# Editing a helical minibinder against a Sphingobium TUDOR domain protein

The target is a hypervirulence associated protein TUDOR domain-containing protein from Sphingobium, or possibly one domain of it. The site is a patch of beta strands and adjoining loops.

Target sequence: MPDRLHKGMRVRWNWGQGVGRGRIAACFDHQVEYRIEGMQVRRNGSRQNPACLVITDTGSEVLKLWSELSAS

Starting binder, 93 residues: MASRRERRLVRRLVRLLRREVRGLDPSEMFGFLVDRAVDVMAEEVDELSPEELAEAGVEAGIEVMAGRNGRVDRAFRRRLRRKLRRAARALRR

Predicted starting complex, target first:
Amino acid sequence: MPDRLHKGMRVRWNWGQGVGRGRIAACFDHQVEYRIEGMQVRRNGSRQNPACLVITDTGSEVLKLWSELSAS
Amino acid sequence: MASRRERRLVRRLVRLLRREVRGLDPSEMFGFLVDRAVDVMAEEVDELSPEELAEAGVEAGIEVMAGRNGRVDRAFRRRLRRKLRRAARALRR
């Protein structure tokens, strides 16, 4: 099992051809759906690969699976 | 009328964004544009006003979006402008 993710954890991810950075605002062990900037975004979170709502350093939201994130 | 510095900023940001949006999840485009625009705007905060910085970011973002999808949603443009204006003012503080 991956290490437990928690609110406030600093993370990074591959973002296009660069890197995104931010903090976890919430994690979900099930499928979640969020409306982000006018688009419906769905991620199939699970116990082994949670769906994480991340607030980027510039205040935007992204919904990423745990497997897409690294500790920063 | 856009200044020489403002036009240079737009050009630089468009080049950066075109390289970096390849393979980007469409649902993440808005946040991505904001993030990269803020990084570049921070380098010009002493040379351009918050409004000039925000408009440059919007123009660059719209140009990249138009080249990728052909048409830009008016709601997207409005939300991007609001976010970049807020970010540009924060950089001054």

On the target, the strands present Trp15, Met39, Arg43 and Lys64, while the loops present Gln17, Glu37 and Thr58. Every structure and binding effect described here is computed rather than measured. Each step edits the parent, meaning the best design so far, and residues belong to the binder unless assigned to the target.

Step 1. With p.Ser27Asp, p.Met29His and p.Phe32Leu, all in helix 2, the binder is predicted to bind far less tightly than the parent. In the parent, Ser27 rests against target Met39 and Phe32 against target Trp15, while Met29 has no steady partner. The variant cannot be placed reliably and is dropped. Losing an aromatic ring or putting charge beside methionine could each be costly.

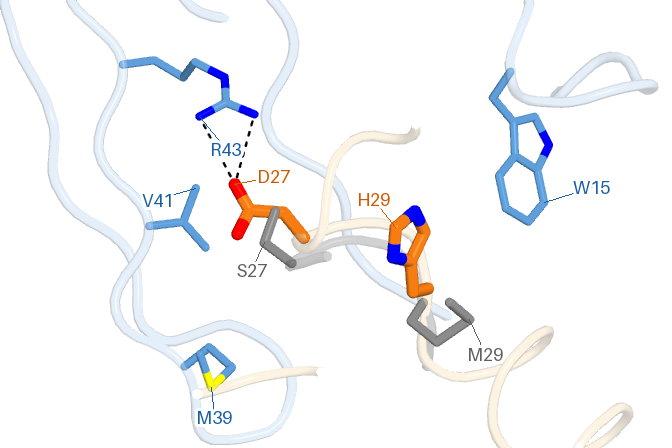
The p.Ser27Asp and p.Met29His edits, with old side chains gray, new ones orange, and target Trp15, Met39, Val41 and Arg43 blue. Each close-up shows one of several predicted models, with close polar atoms joined by dashes; only those that persist from model to model count as bonds in the text.

Step 2. After p.Arg19Glu and p.Glu20Gln in helix 1, predicted recognition is about equal to the parent's. Position 19 only grazes target Gln17 with either charge. Gln20 adds some packing there and keeps the backbone-to-backbone hydrogen bond, which plausibly survives because it uses no side-chain atoms. The parent stays.

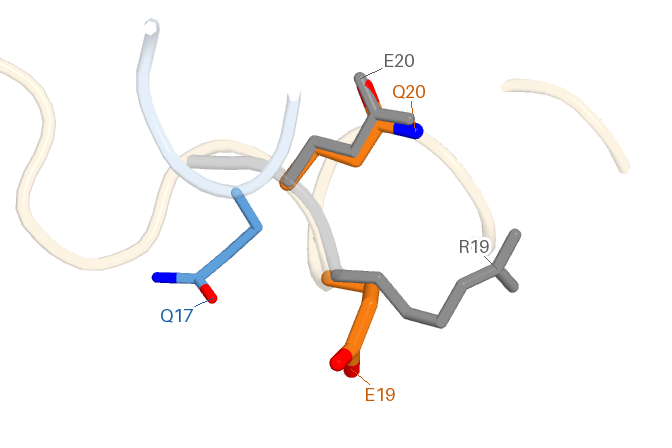
The p.Arg19Glu and p.Glu20Gln edits beside target Gln17.

Step 3. Combining p.Arg22Lys, p.Phe32Lys and p.Arg79Ile gives a far worse predicted binder, with no dependable placement. In the parent, loop residue Arg22 meets target Gln17, and Arg79 in helix 4 forms a salt bridge with target Glu37. Isoleucine cannot supply that charge, and lysine is probably a poor substitute for the ring beside target Trp15. The edits are discarded.

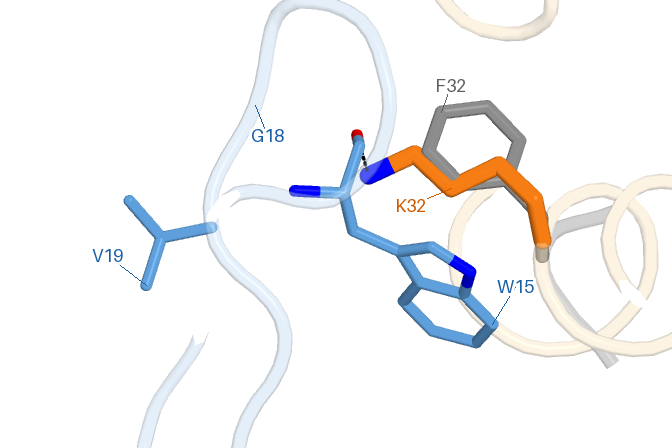
The p.Phe32Lys edit with target Trp15, Gly18 and Val19.

Step 4. For p.Glu20Thr, p.Arg22Leu and p.Arg36Lys, the computed effect on complex formation is negligible. Positions 20 and 22 still hydrogen-bond to target Gln17 through their backbones, and Lys36 in helix 2 takes over arginine's bond to the backbone of target Val19. One donor apparently substitutes for another, and the parent is retained.

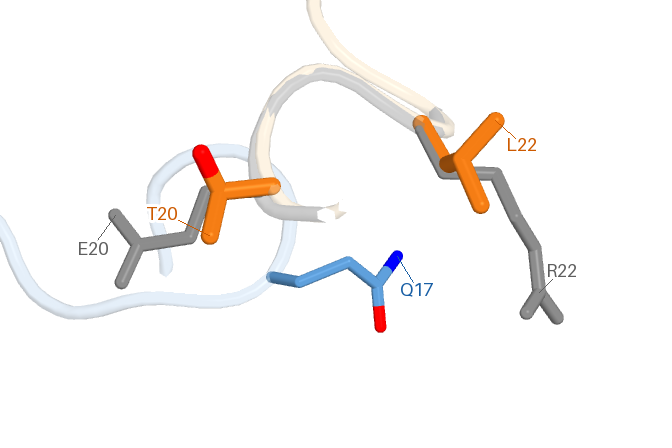
The p.Glu20Thr and p.Arg22Leu edits around target Gln17.

Step 5. Set p.Glu20Tyr and p.Lys83Leu against the parent, and the predicted advantage goes heavily to the parent, which stays. No convincing complex emerges. Leucine cannot make the hydrogen bond that Lys83, in helix 4, gives to the backbone of target Gly59. Tyrosine might also crowd target Gln17, so the blame cannot be assigned.

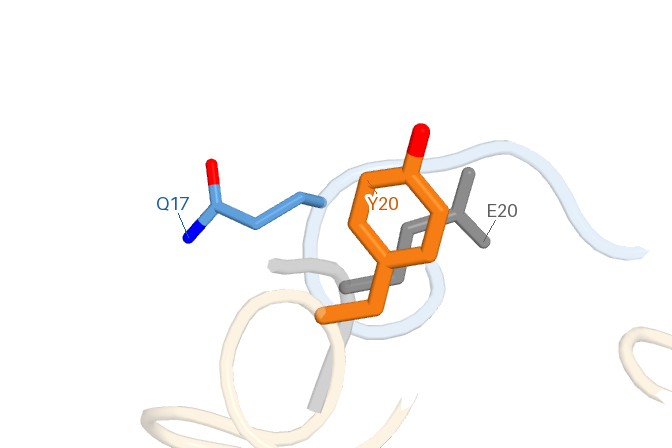
The p.Glu20Tyr edit next to target Gln17.

Step 6. The variant carrying p.Phe32Tyr and p.Asp35Leu is predicted to perform worse than the parent. Both new residues still lie against target Trp15, but positions 35 and 38 lose target Thr58. Hydrogen bonds from Arg22 to target Gln17 and from Arg36 to target Val19 also disappear. New contacts, from Pro26 to target Met39 and from Val34 and Lys83 to target Thr58, suggest a shifted fit that fails to compensate. Neither edit is kept.

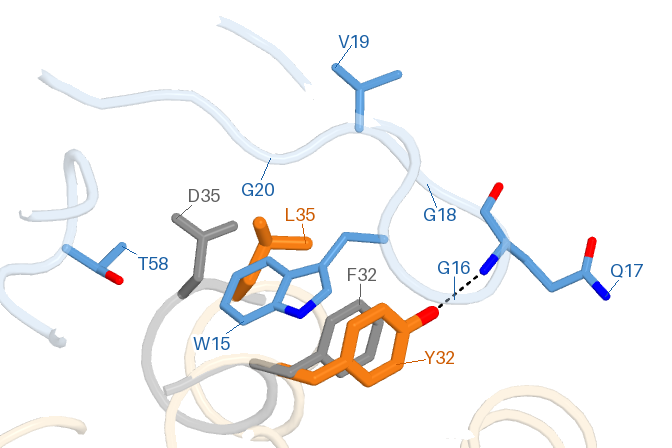
The p.Phe32Tyr and p.Asp35Leu edits with target residues including Trp15, Val19 and Thr58.

Step 7. With p.Leu24Val in the loop and p.Ile62Val in helix 3, the binder is expected to bind more tightly than the parent. The shorter Val24 makes less contact with target Trp15 and Gly16, and position 62 has no steady target contact either way. Elsewhere, Glu28 gains packing against target Val62, and Arg36 a hydrogen bond to the backbone of target Trp15. Smaller side chains may let helix 2 settle differently. Both edits carry forward.

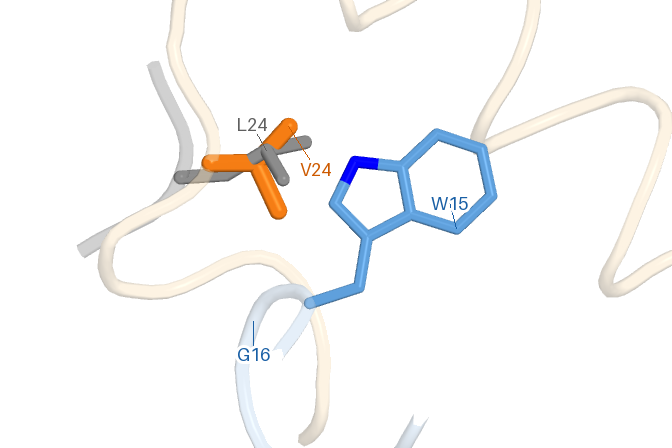
The p.Leu24Val edit beside target Trp15 and Gly16.

Step 8. After p.Arg19His, p.Glu28Ser and p.Phe30Tyr, predicted recognition is far poorer, and the binder's position becomes uncertain. In the parent's helix 2, Glu28 hydrogen-bonds to target Trp15 and pairs with target Lys64, while Phe30 leans on target Glu37. Arg19 is peripheral. Serine lacks glutamate's reach and charge, making it a likely but unproven culprit. The parent stands.

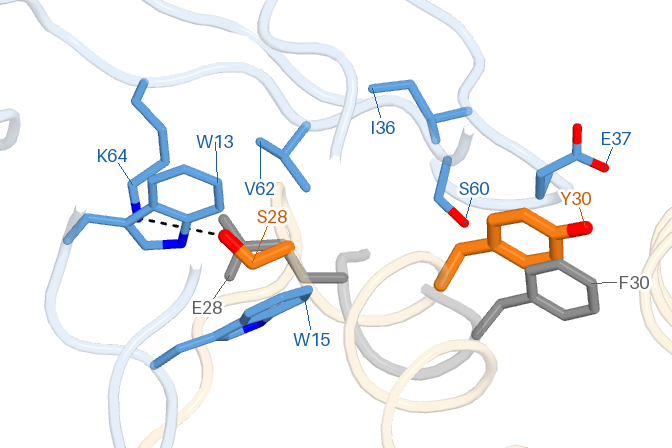
The p.Glu28Ser and p.Phe30Tyr edits with target residues including Trp15, Glu37 and Lys64.

Step 9. Pairing p.Glu28Asp with p.Phe32Tyr gives a far worse predicted binder, which is set aside. Asp28 keeps the salt bridge to target Lys64 but loses the hydrogen bond to target Trp15 and the contact with target Val62. Arg36 also loses its bonds to the target backbone. Although Tyr32 adds contact with target Gly16 and Ser27 bonds to target Arg43, these gains apparently cannot offset the losses.

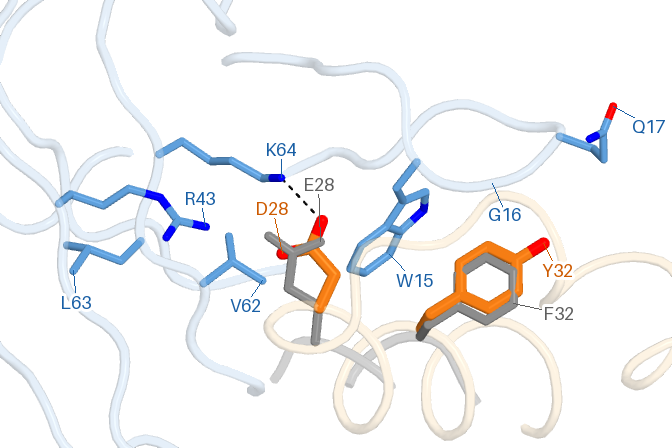
The p.Glu28Asp and p.Phe32Tyr edits near target Trp15, Gly16, Val62 and Lys64.

Step 10. For p.Asn69Val and p.Lys83Arg, the computed effect on complex formation is a gain. Position 69, in helix 3, has no steady target contact before or after. Arg83 trades lysine's bond to target Gly59 for a salt bridge with target Glu37 and hydrogen bonds to target Ser60 and the Thr58 backbone. Its broad guanidinium group can serve several partners at once, a plausible explanation, though Val69 may help indirectly. This variant becomes the parent.

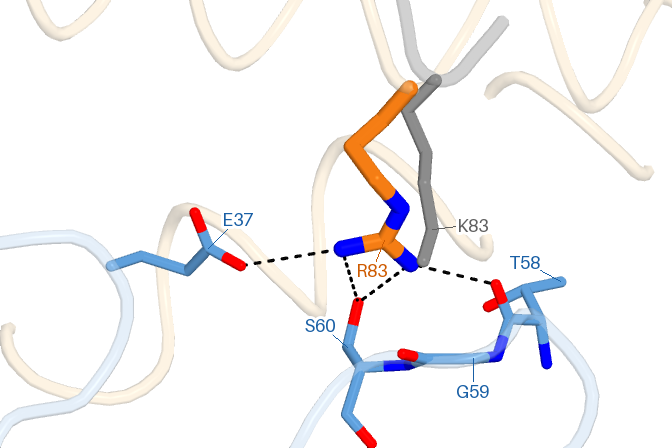
The p.Lys83Arg edit with target Glu37, Thr58, Gly59 and Ser60.

Step 11. Comparing p.Ser27Ala, p.Glu28Asp and p.Gly31Ser with the parent, the predicted advantage lies with the parent, which stays. Position 27 still touches target Val41, and Ser31 gains packing with target Trp15 and a bond to the backbone of target Glu61. Asp28 keeps its polar contacts this time but loses target Val62, while Arg36 loses its bond to target Trp15. With further gains at Asp35 and Arg79, the contacts do not clearly explain the decline.

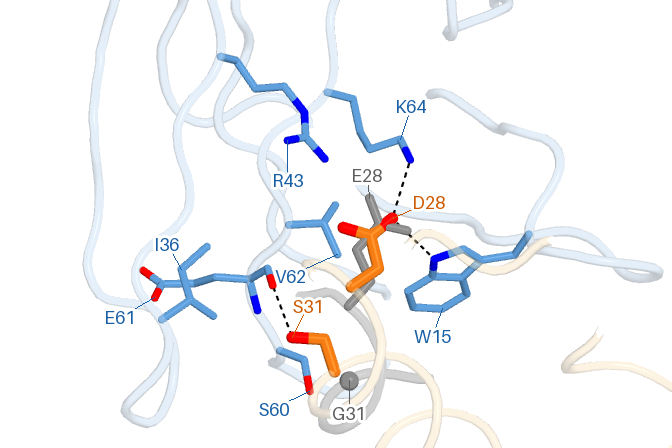
The p.Glu28Asp and p.Gly31Ser edits near target Trp15, Glu61, Val62 and Lys64.

Step 12. The variant carrying p.Glu20Asp, p.Pro26Glu and p.Phe32Trp is predicted to perform better than the parent. Asp20 preserves the contacts with target Gln17, and position 26 still only skims target Met39. Trp32 keeps the packing against target Trp15 and adds a hydrogen bond to its backbone, while Arg36 loses its own bond there and Asp25 loses its salt bridge to target Arg43. Tryptophan offers both a ring and an NH donor, which may explain the gain. All three edits carry forward.

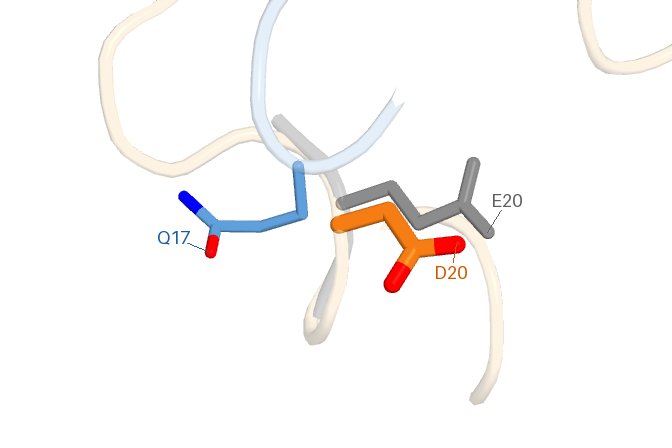
The p.Glu20Asp edit beside target Gln17.

Step 13. With p.Arg22Phe and p.Glu28Arg, the binder is expected to bind far less tightly than the parent, and no trustworthy arrangement appears. Reversing the charge at position 28 would replace attraction to target Lys64 with likely repulsion. Phe22 may also disturb the loop's contact with target Gln17. Both edits are dropped.

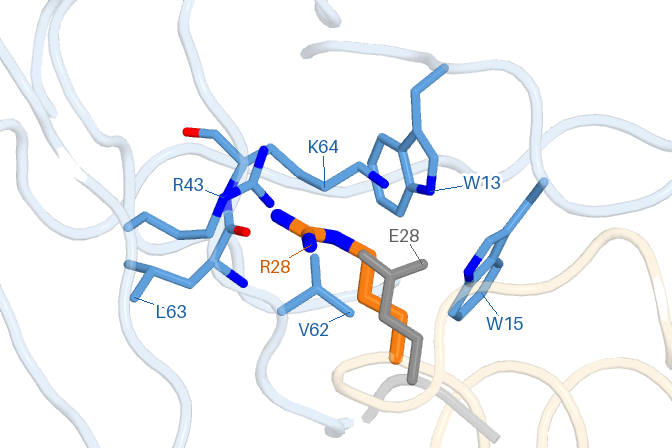
The p.Glu28Arg edit laid onto the parent's pose, near target Trp15, Arg43 and Lys64.

Step 14. After p.Asp20Glu, p.Arg36Ala and p.Arg83Pro, predicted recognition is far poorer, without a reliable complex. Glu20 was accommodated earlier, and Arg36 now only brushes target Val19, so suspicion falls on Pro83. Proline cannot reproduce arginine's bonds to target Glu37 and Ser60, and it may distort helix 4. The parent remains.

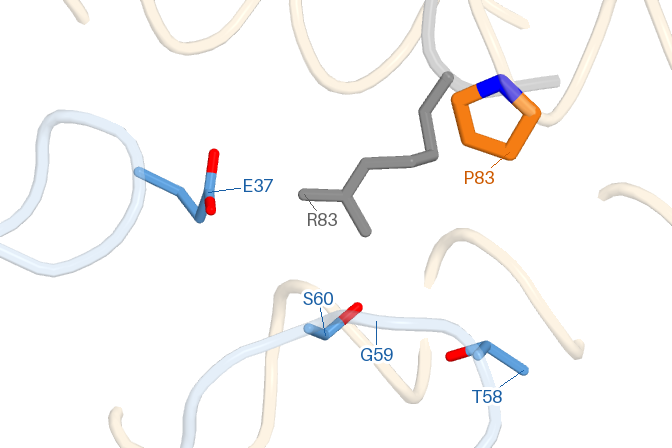
The p.Arg83Pro edit with target Glu37, Thr58, Gly59 and Ser60.

Step 15. Together, p.Gly23Asp and p.Glu26Val give about as good a predicted binder as the parent. Loop position 23 shifts its glancing contact from target Gly16 to Gln17. Val26 settles against the similarly nonpolar target Met39, and Asp25 regains its salt bridge to target Arg43, but Arg22 loses its hydrogen bond to target Gln17. These changes may cancel, and neither edit is adopted.

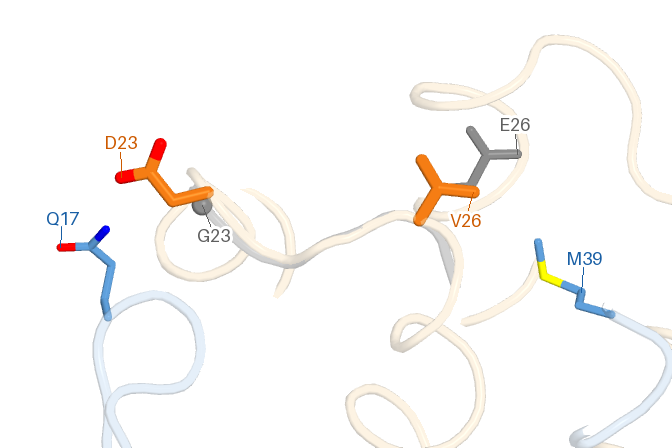
The p.Gly23Asp and p.Glu26Val edits with target Gln17 and Met39.

Step 16. For p.Ser27Lys and p.Arg83Trp, the computed effect on complex formation is a large loss, leaving the binding mode unresolved. Lysine puts a long, charged side chain where serine fits against target Met39. Bulky, neutral tryptophan cannot maintain the salt bridge to target Glu37. Either could be responsible, and the parent is kept.

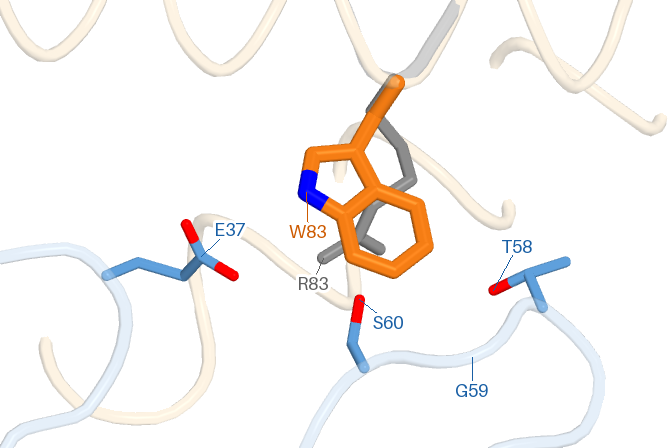
The p.Arg83Trp edit laid onto the parent's pose, with target Glu37, Thr58, Gly59 and Ser60.

Step 17. Weighing p.Arg22Gln, p.Gly23Phe and p.Phe30Leu against the parent, the prediction strongly favors the parent. Leu30 still meets target Glu37, and Phe23 rests on target Gly16. However, position 22 lets go of target Gln17, and the hydrogen bonds from Asp20 to target Gln17 and from Trp32 to target Trp15 vanish. Replacing flexible glycine with a bulky residue may reshape the loop. The edits are discarded.

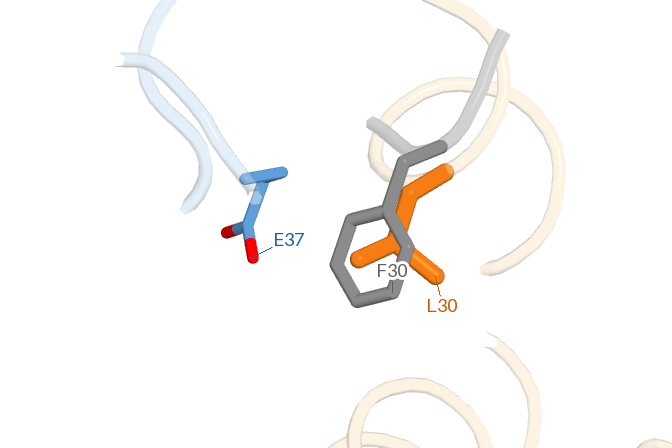
The p.Phe30Leu edit beside target Glu37.

The best design overall comes from step 12, with a confidently modelled interface and far better predicted binding than the start. It carries p.Glu20Asp, p.Leu24Val, p.Pro26Glu, p.Phe32Trp, p.Ile62Val, p.Asn69Val and p.Lys83Arg.

Final sequence: MASRRERRLVRRLVRLLRRDVRGVDESEMFGWLVDRAVDVMAEEVDELSPEELAEAGVEAGVEVMAGRVGRVDRAFRRRLRRRLRRAARALRR

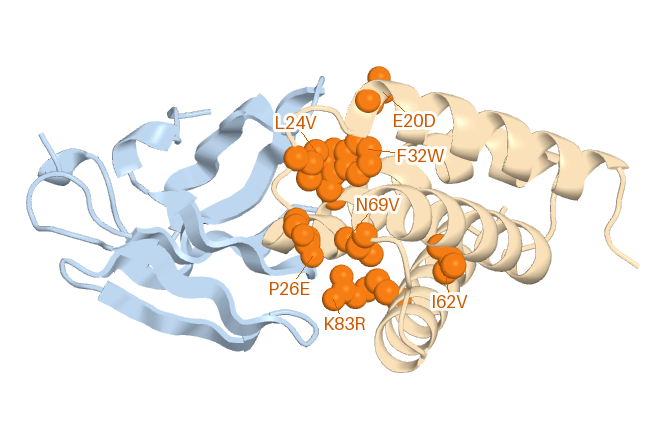
The whole final complex, with the target pale blue, the binder pale orange and side chains that differ from the start as orange spheres.

The predictions favor a binder that surrounds target Trp15 with helix 2. Glutamate at position 28 both hydrogen-bonds to that residue and pairs with target Lys64, while tryptophan at position 32 combines aromatic packing with a hydrogen bond. Asp35 also lies against target Trp15, and Ser27, Phe30 and Val38 extend the surface to target Met39, Glu37 and Thr58, respectively.

On one flank, the favored design uses arginines at positions 79 and 83 to engage target Glu37, with Arg83 also reaching target Ser60. On the other, positions 20 and 22 hold target Gln17 through their backbones and accept some side-chain variety, so loop shape may matter more than charge.

The predictions argue against shortening Glu28 or reversing its charge, against leucine, lysine or tyrosine at position 32, and against nonpolar residues at position 83. Charged residues at position 27 and aromatic ones at 20, 22 or 23 also appear only in poorer variants. Because every step combines edits, each of these preferences remains an inference.